Nanobody mutations and predicted binding to a DUF5776 protein

The target is a DUF5776 domain-containing protein from Levilactobacillus brevis, and the chain studied may be just one of its domains. The binder is a 113-residue nanobody. All structures and binding effects described here are computed, and none has been measured.

Target sequence: MYRDVQFTKQNRRHWYQRQPQTKRPQFVVTGYARTKAGTLRYQIHDVNHHSATDGQRGYITANSKFVMPTYYQTAPKRIKVISPHGVNAYRQINLTQKKRHYRVGTTITVKAIKSYHLTTRLVLSNGTYVTANKILVAKK

Starting nanobody: QVQLQESGGGLVQAGGSLRLSCAASGNLFSLFEIGWYRQAPGKEREFVAAIYNNGRAYYADSVKGRFTISRDNAKNTVYLQMNSLKPEDTAVYYCASGDPQYWGQGTQVTVSS

Structure prediction before any mutation:
């Protein structure tokens, strides 16, 4: 994380260590900026509560090799459940009215994706909804 | 593991107010939206309100304008302020997180006419 859109050693605030998908740092995007060369940067607010960086503000890369949306934005064909407690399929898009439980390691075929407020939901072939949160499910 | 604890339930007269609290431990508070759900006797659990880690909130139509969800990042706590309570709001209220796969124990809210 950097204090300015031009990334230099002098303006670096923090270096986030590489982490498994279930432990990756979380950020709220508060704005966008471009360098003189046109490179996109995300202006962020660190929301990793109980960390040394919690509440800090700065700029991070917009490079998809290093940052990604928390929820899938396009429907993967299949997902694997990576949550240790599993995930549920629900009849309602707000994830109520449980229909089925899927254990960790289960592969699920996805038919569609729908937006729901600031999230997305995966739609299964039977019309039920599952979380699209990358902390809980991984594209296969 | 991460835990969720509800408090603040009780008996209240119709038209009254009540504030529920949900204390979240671990990293649930920062990683997921936190929401309130309720279940009346003989009914299925229904969504009430949720709040994102950036403070944006959304509500079920049945509670819009009467209930307000909020968060206190210093205390890792989410609140549900319930105003203009009706007997139809009588239920066990659950705090939930992890879209949602983690649930609290529930707190009873009873609204008398």
């Amino acid at each position: 994380m950097y204090r300015d859109v031009q990334f230099t050693k002098q303006n670096r605030r923090h270096w986030y260590q590489r982490q498994p998908q279930t432990k990756r740092p979380q950020f709220v995007v508060t704005g966008y900026a471009r360098t003189k060369a046109g490179t996109l940067r995300y202006q962020i607010h660190d929301v990793n509560h109980h960390s040394a960086t919690d509440g800090q503000r700065g700029y991070i890369t917009a490079n998809s090799k290093f940052v990604m949306p928390t929820y899938y934005q396009t429907a993967p064909k299949r997902i694997k459940v990576i949550s240790p407690h599993g995930v549920n399929a629900y009849r309602q898009i707000n994830l109520t009215q449980k229909k089925r439980h899927y254990r960790v390691g289960t592969t699920i075929t996805v038919k569609a994706i729908k937006s729901y407020h600031l999230t997305t939901r995966l739609v299964l072939s039977n019309g039920t909804y599952v979380t699209a949160n990358k902390i809980l499910v991984a594209k296969k | 593991q991460v835990q969720l604890q509800e408090s603040g339930g009780g008996l209240v007269q119709a038209g009254g107010s009540l504030r529920l609290s949900c204390a979240a431990s671990g990293n649930l508070f920062s990683l997921f939206e936190i929401g309130w759900y309720r279940q009346a006797p003989g009914k299925e659990r229904e969504f009430v309100a949720a709040i994102y880690n950036n403070g944006r909130a959304y509500y079920a139509d049945s509670v819009k304008g009467r209930f307000t969800i909020s968060r206190d990042n210093a205390k890792n706590t989410v609140y549900l302020q319930m105003n203009s309570l009706k007997p139809e709001d009588t239920a066990v209220y659950y705090c939930a997180s992890g879209d949602p796969q983690y649930w609290g124990q529930g707190t009873q809210v009873t609204v008398s006419s």

The site lies in the C-terminal half of the target, where strands bearing V87, Y90, Y116, T119, R121 and T131 meet loops bearing Y71, H85, N94 to Q97, H117, L118, N133, I135 and L136. Numbering is sequential along each chain and follows no antibody scheme. Mutations are always in the nanobody, and each mutant is built on, and compared with, the best design so far. At first this is the starting nanobody, which cannot be placed reliably on the target.

1. The first mutant combines F29D and L31F in CDR1, Y52K in CDR2 and Y102Q in CDR3, and is predicted to bind more weakly. Three aromatic side chains become charged or polar, while a leucine becomes aromatic. Neither design has a dependable placement, so no contact explains the loss, and the mutations are dropped.

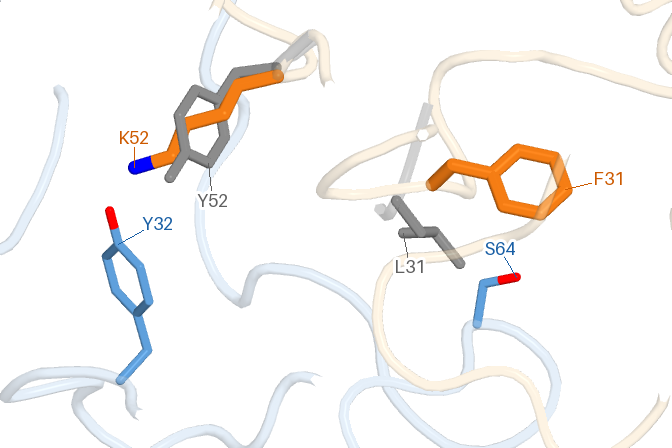
Y52K and L31F with target Y32 and S64, showing old side chains in gray, new ones in orange and target residues in blue. Each close-up shows one of several predicted models, with close polar atoms joined by dashes; the text follows the consensus of the predictions, so the two can differ.

2. Y52S alone gives a poorer predicted binder. Serine keeps a hydroxyl but gives up the ring, which suggests that the ring is useful in CDR2, although the binding geometry is too uncertain to show how.

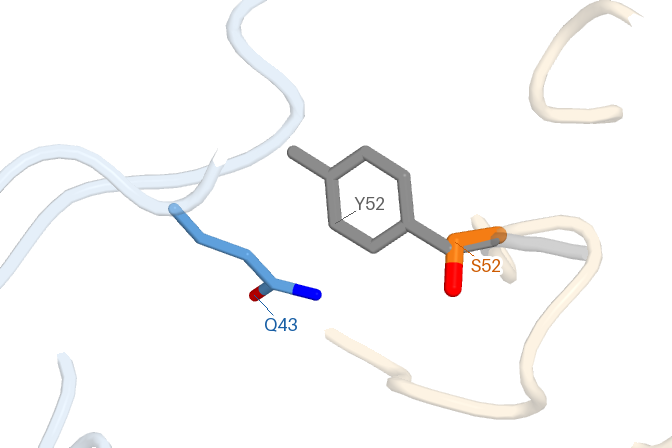
Y52S with target Q43.

3. With D99Y in CDR3, the nanobody is predicted to bind more weakly. A small acidic side chain becomes a large neutral one, and without a settled orientation the effects of size and charge cannot be separated.

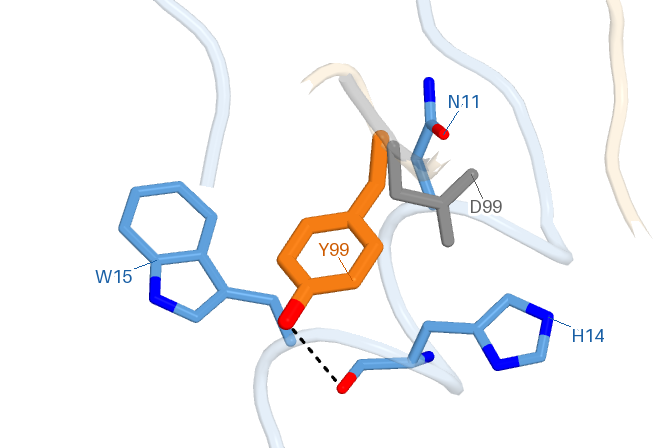
D99Y with target N11, H14 and W15.

4. S30F, Y58N, P100R and Q101D together make a poorer predicted binder. The set touches all three CDRs and puts opposite charges side by side in CDR3. The mutant finds no definite position on the target, and no single mutation can be blamed.

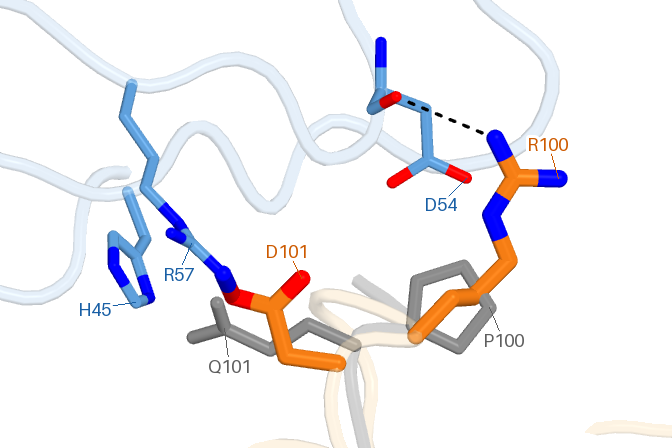
Q101D and P100R with target H45, D54 and R57.

5. Q101L leaves predicted binding about the same. Exchanging an amide for a hydrophobic side chain in CDR3 does not settle the nanobody on the target, and the mutation is not retained.

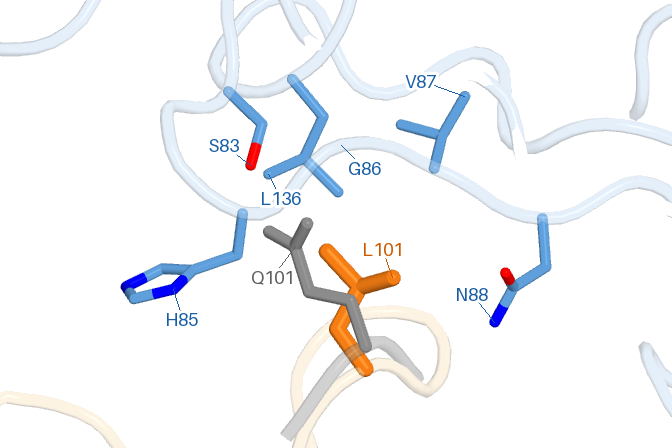
Q101L with target S83, H85, G86, V87, N88 and L136.

6. The D99I mutant is predicted to bind more weakly. There are no trustworthy contacts to compare, but both an aromatic and an aliphatic replacement now fare worse than aspartate, hinting that its carboxylate matters.

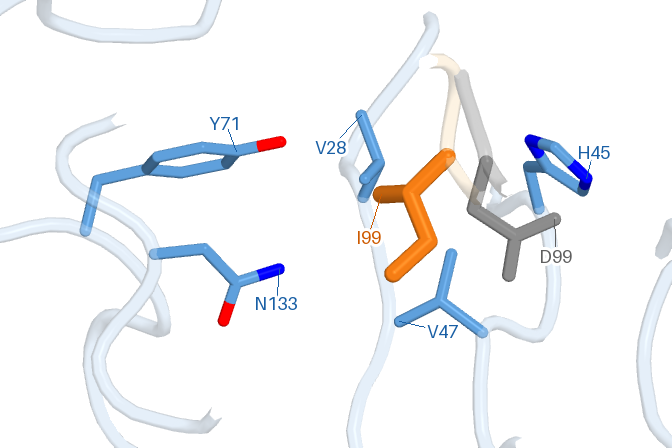
D99I with target V28, H45, V47, Y71 and N133.

7. Combining S30D, Y52F, D99E and Y102L yields a poorer predicted binder. Two changes are conservative, as Y52F removes only a hydroxyl and D99E lengthens the acid by one carbon. Their effects cannot be told apart from the others, and the placement remains uncertain.

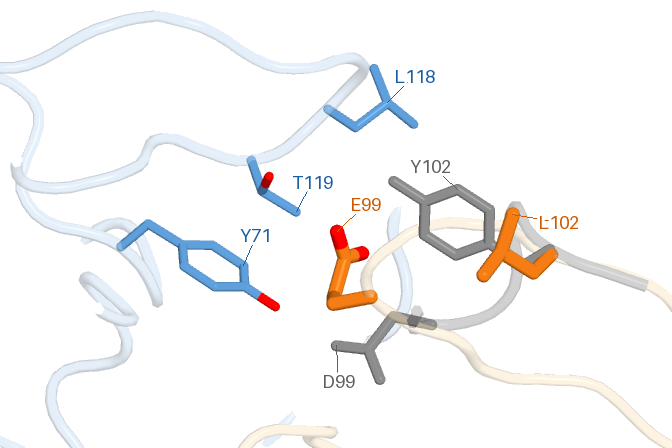
D99E and Y102L with target Y71, L118 and T119.

8. Y52Q is predicted to bind more weakly. Glutamine is longer than serine but also fails to stand in for tyrosine, consistent with a preference for the ring, though contacts again offer no explanation. The starting nanobody is still the best design so far.

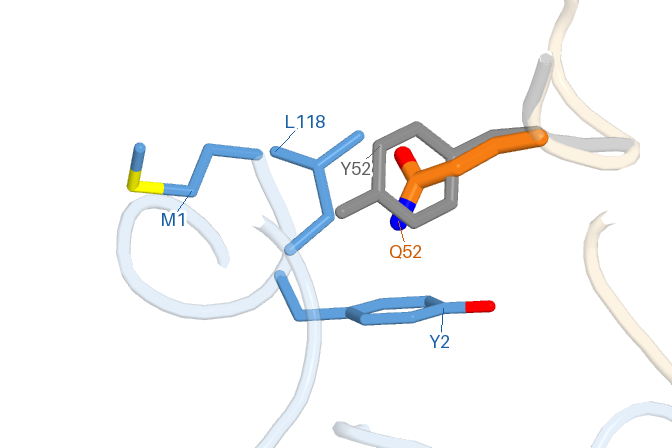
Y52Q with target M1, Y2 and L118.

9. With P100T in CDR3, the nanobody is predicted to bind far more tightly, and it now takes a well-defined position. T100 hydrogen bonds to target Y90 through both its backbone and its side chain. It also hydrogen bonds to the backbone of target L95 and rests against that leucine. Proline has neither a backbone NH nor a polar side chain, and it restricts the shape of a loop, so threonine plausibly lets CDR3 fit and anchor here. This mutant becomes the best design so far.

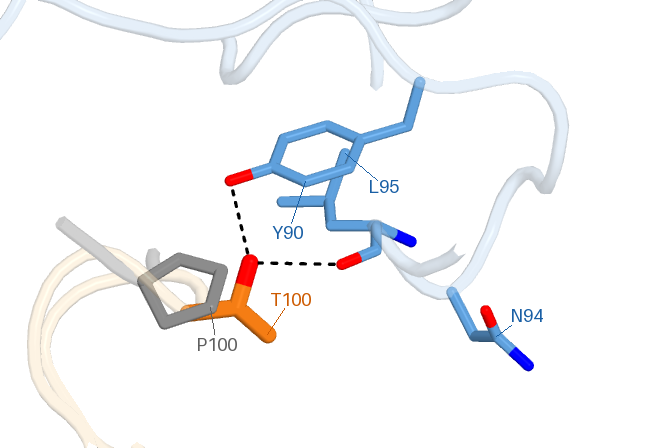
P100T with target Y90, N94 and L95.

10. Adding Y58F in CDR2 produces a better predicted binder. The ring lies against target H117 and L118 with or without its hydroxyl, for which no hydrogen bond to the target is seen. Meanwhile, nanobody F32 leaves target Y71, L118 and T119 and meets L136. The gain may reflect this adjustment, since the contacts at position 58 do not explain it. Y58F is carried forward alongside P100T.

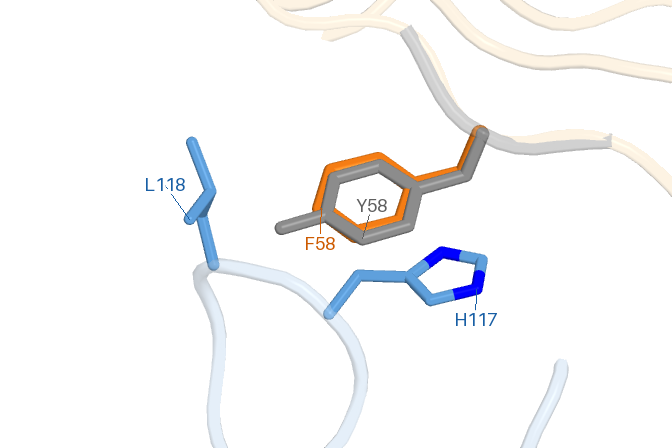
Y58F with target H117 and L118.

11. The F58Q mutant is predicted to bind far more weakly. Glutamine still touches target H117 and adds a hydrogen bond to it, but no longer reaches L118. Nanobody F47 and Y52 also lose H117, and D99 stops packing against target Y71. New hydrogen bonds from nanobody E33 to target Y71, E44 to Q97 and the T100 backbone to Y90 do not compensate. A broad aromatic face seems to suit the H117 loop better than a flexible amide, so F58 stays.

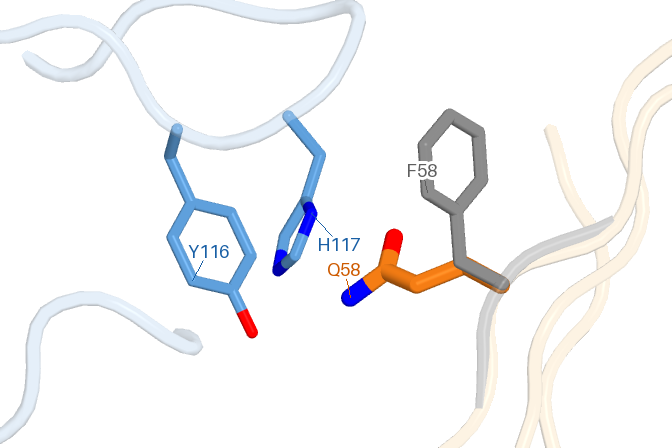
F58Q with target Y116 and H117.

12. G26P in CDR1 makes essentially no difference to predicted binding. Neither glycine nor proline has a lasting contact with the target. Elsewhere, nanobody N53 gains packing and a backbone hydrogen bond with target H49, and nanobody N73 gains a backbone hydrogen bond with H50. These bring no evident benefit, and the mutation is set aside.

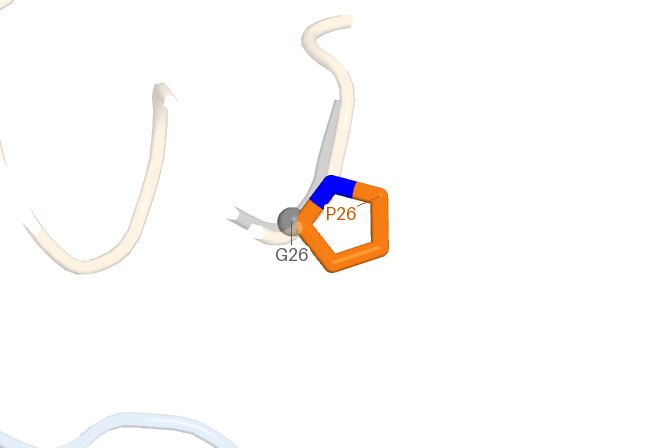
G26P, with no target residue near enough to be drawn.

13. N27S, R56T, G98H and D99R together give a much poorer predicted binder, which loses its defined placement. Beforehand, N27 makes no steady contact, R56 lies against target L118 and G98 only grazes L136. D99 is much more involved, hydrogen bonding to target Y71 and T131, packing against both and L95, and forming a salt bridge with R121. Arginine at 99 would bring like charges together and is a likely cause, though it is not tested alone. The set is discarded.

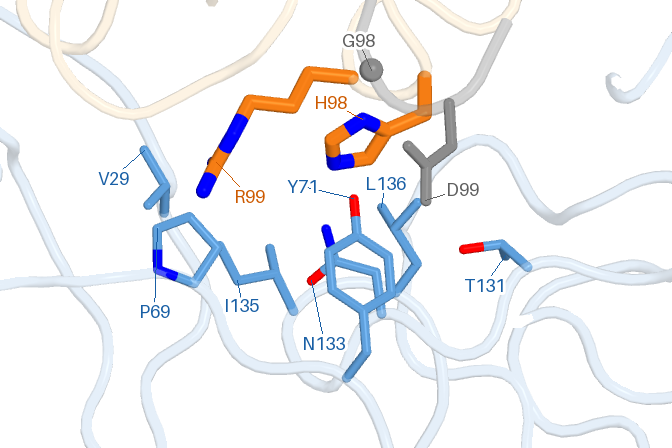
D99R and G98H with target V29, P69, Y71, T131, N133, I135 and L136.

14. A mutant carrying G26V, L31W, F32W and F58Q is predicted to bind far more weakly and can no longer be positioned reliably. In the best design so far, L31 and F32 meet target I135 and L136 respectively, and tryptophans might crowd this hydrophobic patch. However, F58Q causes a large predicted loss by itself, so the result says little about the CDR1 mutations.

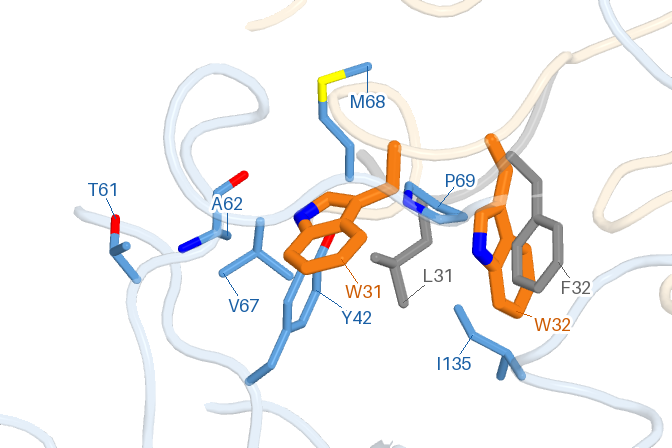
L31W and F32W with target Y42, T61, A62, V67, M68, P69 and I135.

15. G26F, S30D, F58I and D99H make a far poorer predicted binder, again without a clear binding geometry. G26 and S30 have no regular contacts to lose. The other mutations remove the ring that covers target H117 and L118 and the carboxylate that engages Y71, T131 and R121. Either removal could account for the loss, and none of the four is kept.

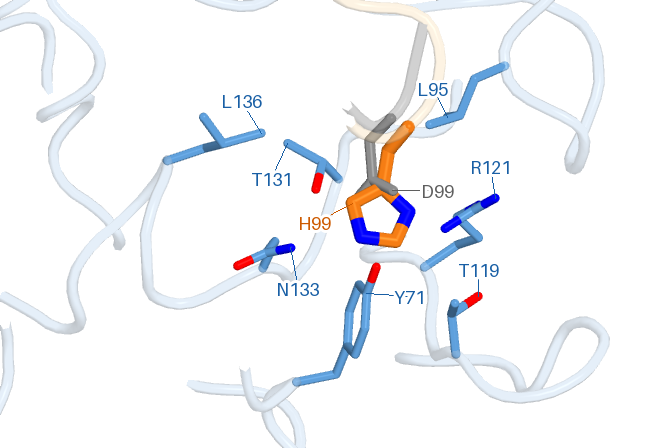
D99H with target Y71, L95, T119, R121, T131, N133 and L136.

16. With L28I, F58Y, G98A and T100G, the nanobody is predicted to bind far more weakly. It shifts on the target, and G100 merely brushes Y90, lacking threonine's hydrogen bonds and its contact with L95. A98, like glycine before it, hardly reaches target L136, while Y58 packs against Y116 and H117 in place of H117 and L118. Nanobody I28, previously a leucine with no steady contact, meets target V28 and H45. Nanobody F29 also reaches V28, and Y52 hydrogen bonds to the L118 backbone, but L31, F32 and F47 lose target I135, L136 and H117 respectively. Losing the side chain at 100 is a plausible cause, which would mean that removing proline is not enough. The design with F58 and T100 remains the best so far.

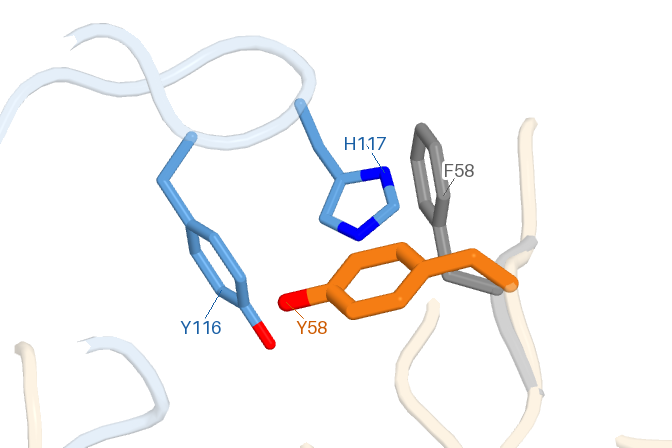
F58Y with target Y116 and H117.

17. S30F, F58Y, T100N and Q101L together are predicted to bind more tightly. N100 keeps the hydrogen bond to the backbone of target L95 and the packing against that residue, adds a bond to the N94 backbone, and engages Y90 through its own backbone in place of threonine's side chain. L101 retains glutamine's contact with target V87 and also reaches L136. Leucine suits these hydrophobic partners, and its earlier lack of effect may reflect a CDR3 that was not yet anchored. Y58 trades target L118 for Y116 while keeping H117, which nanobody F47 and Y52 both lose. F30, like serine, has no persistent contact. The CDR3 changes offer the readiest explanation, but no mutation is isolated, and all four are kept.

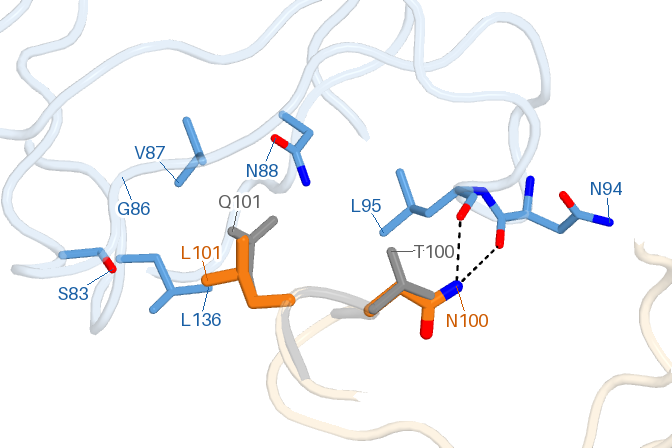
Q101L and T100N with target S83, G86, V87, N88, N94, L95 and L136.

This last mutant is the best design overall. It has a confidently modelled interface and is predicted to bind far more tightly than the starting nanobody, from which it differs by S30F, P100N and Q101L, position 58 having returned to tyrosine.

Final nanobody: QVQLQESGGGLVQAGGSLRLSCAASGNLFFLFEIGWYRQAPGKEREFVAAIYNNGRAYYADSVKGRFTISRDNAKNTVYLQMNSLKPEDTAVYYCASGDNLYWGQGTQVTVSS

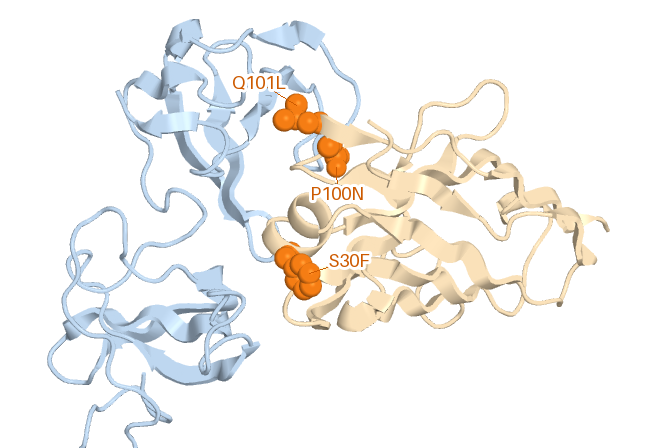
The final complex, with the target in pale blue, the nanobody in pale orange and side chains that differ from the start as orange spheres.

For this target, the predictions favor a CDR3 with a polar anchor next to hydrophobic contacts. Nanobody position 100 is best served by a small polar residue, threonine or asparagine, that can hydrogen bond to target Y90 and the backbone around L95. Position 99 favors aspartate, which hydrogen bonds to target Y71 and T131, although its salt bridge with R121 is not seen in the final design. Beside them, leucine at 101 covers target V87 and L136, and tyrosine at 102 rests on H85.

Around this anchor, the predictions favor an aromatic ring at 58 against target H117, with both phenylalanine and tyrosine serving well, and tyrosine at 52 against L118 and T119. Nanobody R56 also leans on L118, L31 and F32 cover the patch around target I135 and L136, and framework Y37 meets T96, but these residues are not tested individually. Positions 26 and 30 make no steady contact of their own.

The substitutions to avoid, on these predictions, are proline at 100, glutamine at 58, serine or glutamine at 52, and tyrosine or isoleucine at 99, although the single mutations at 52 and 99 come from designs of uncertain placement. Glycine at 100 and a positive charge at 99 also look unfavorable, on the weaker evidence of combined mutations.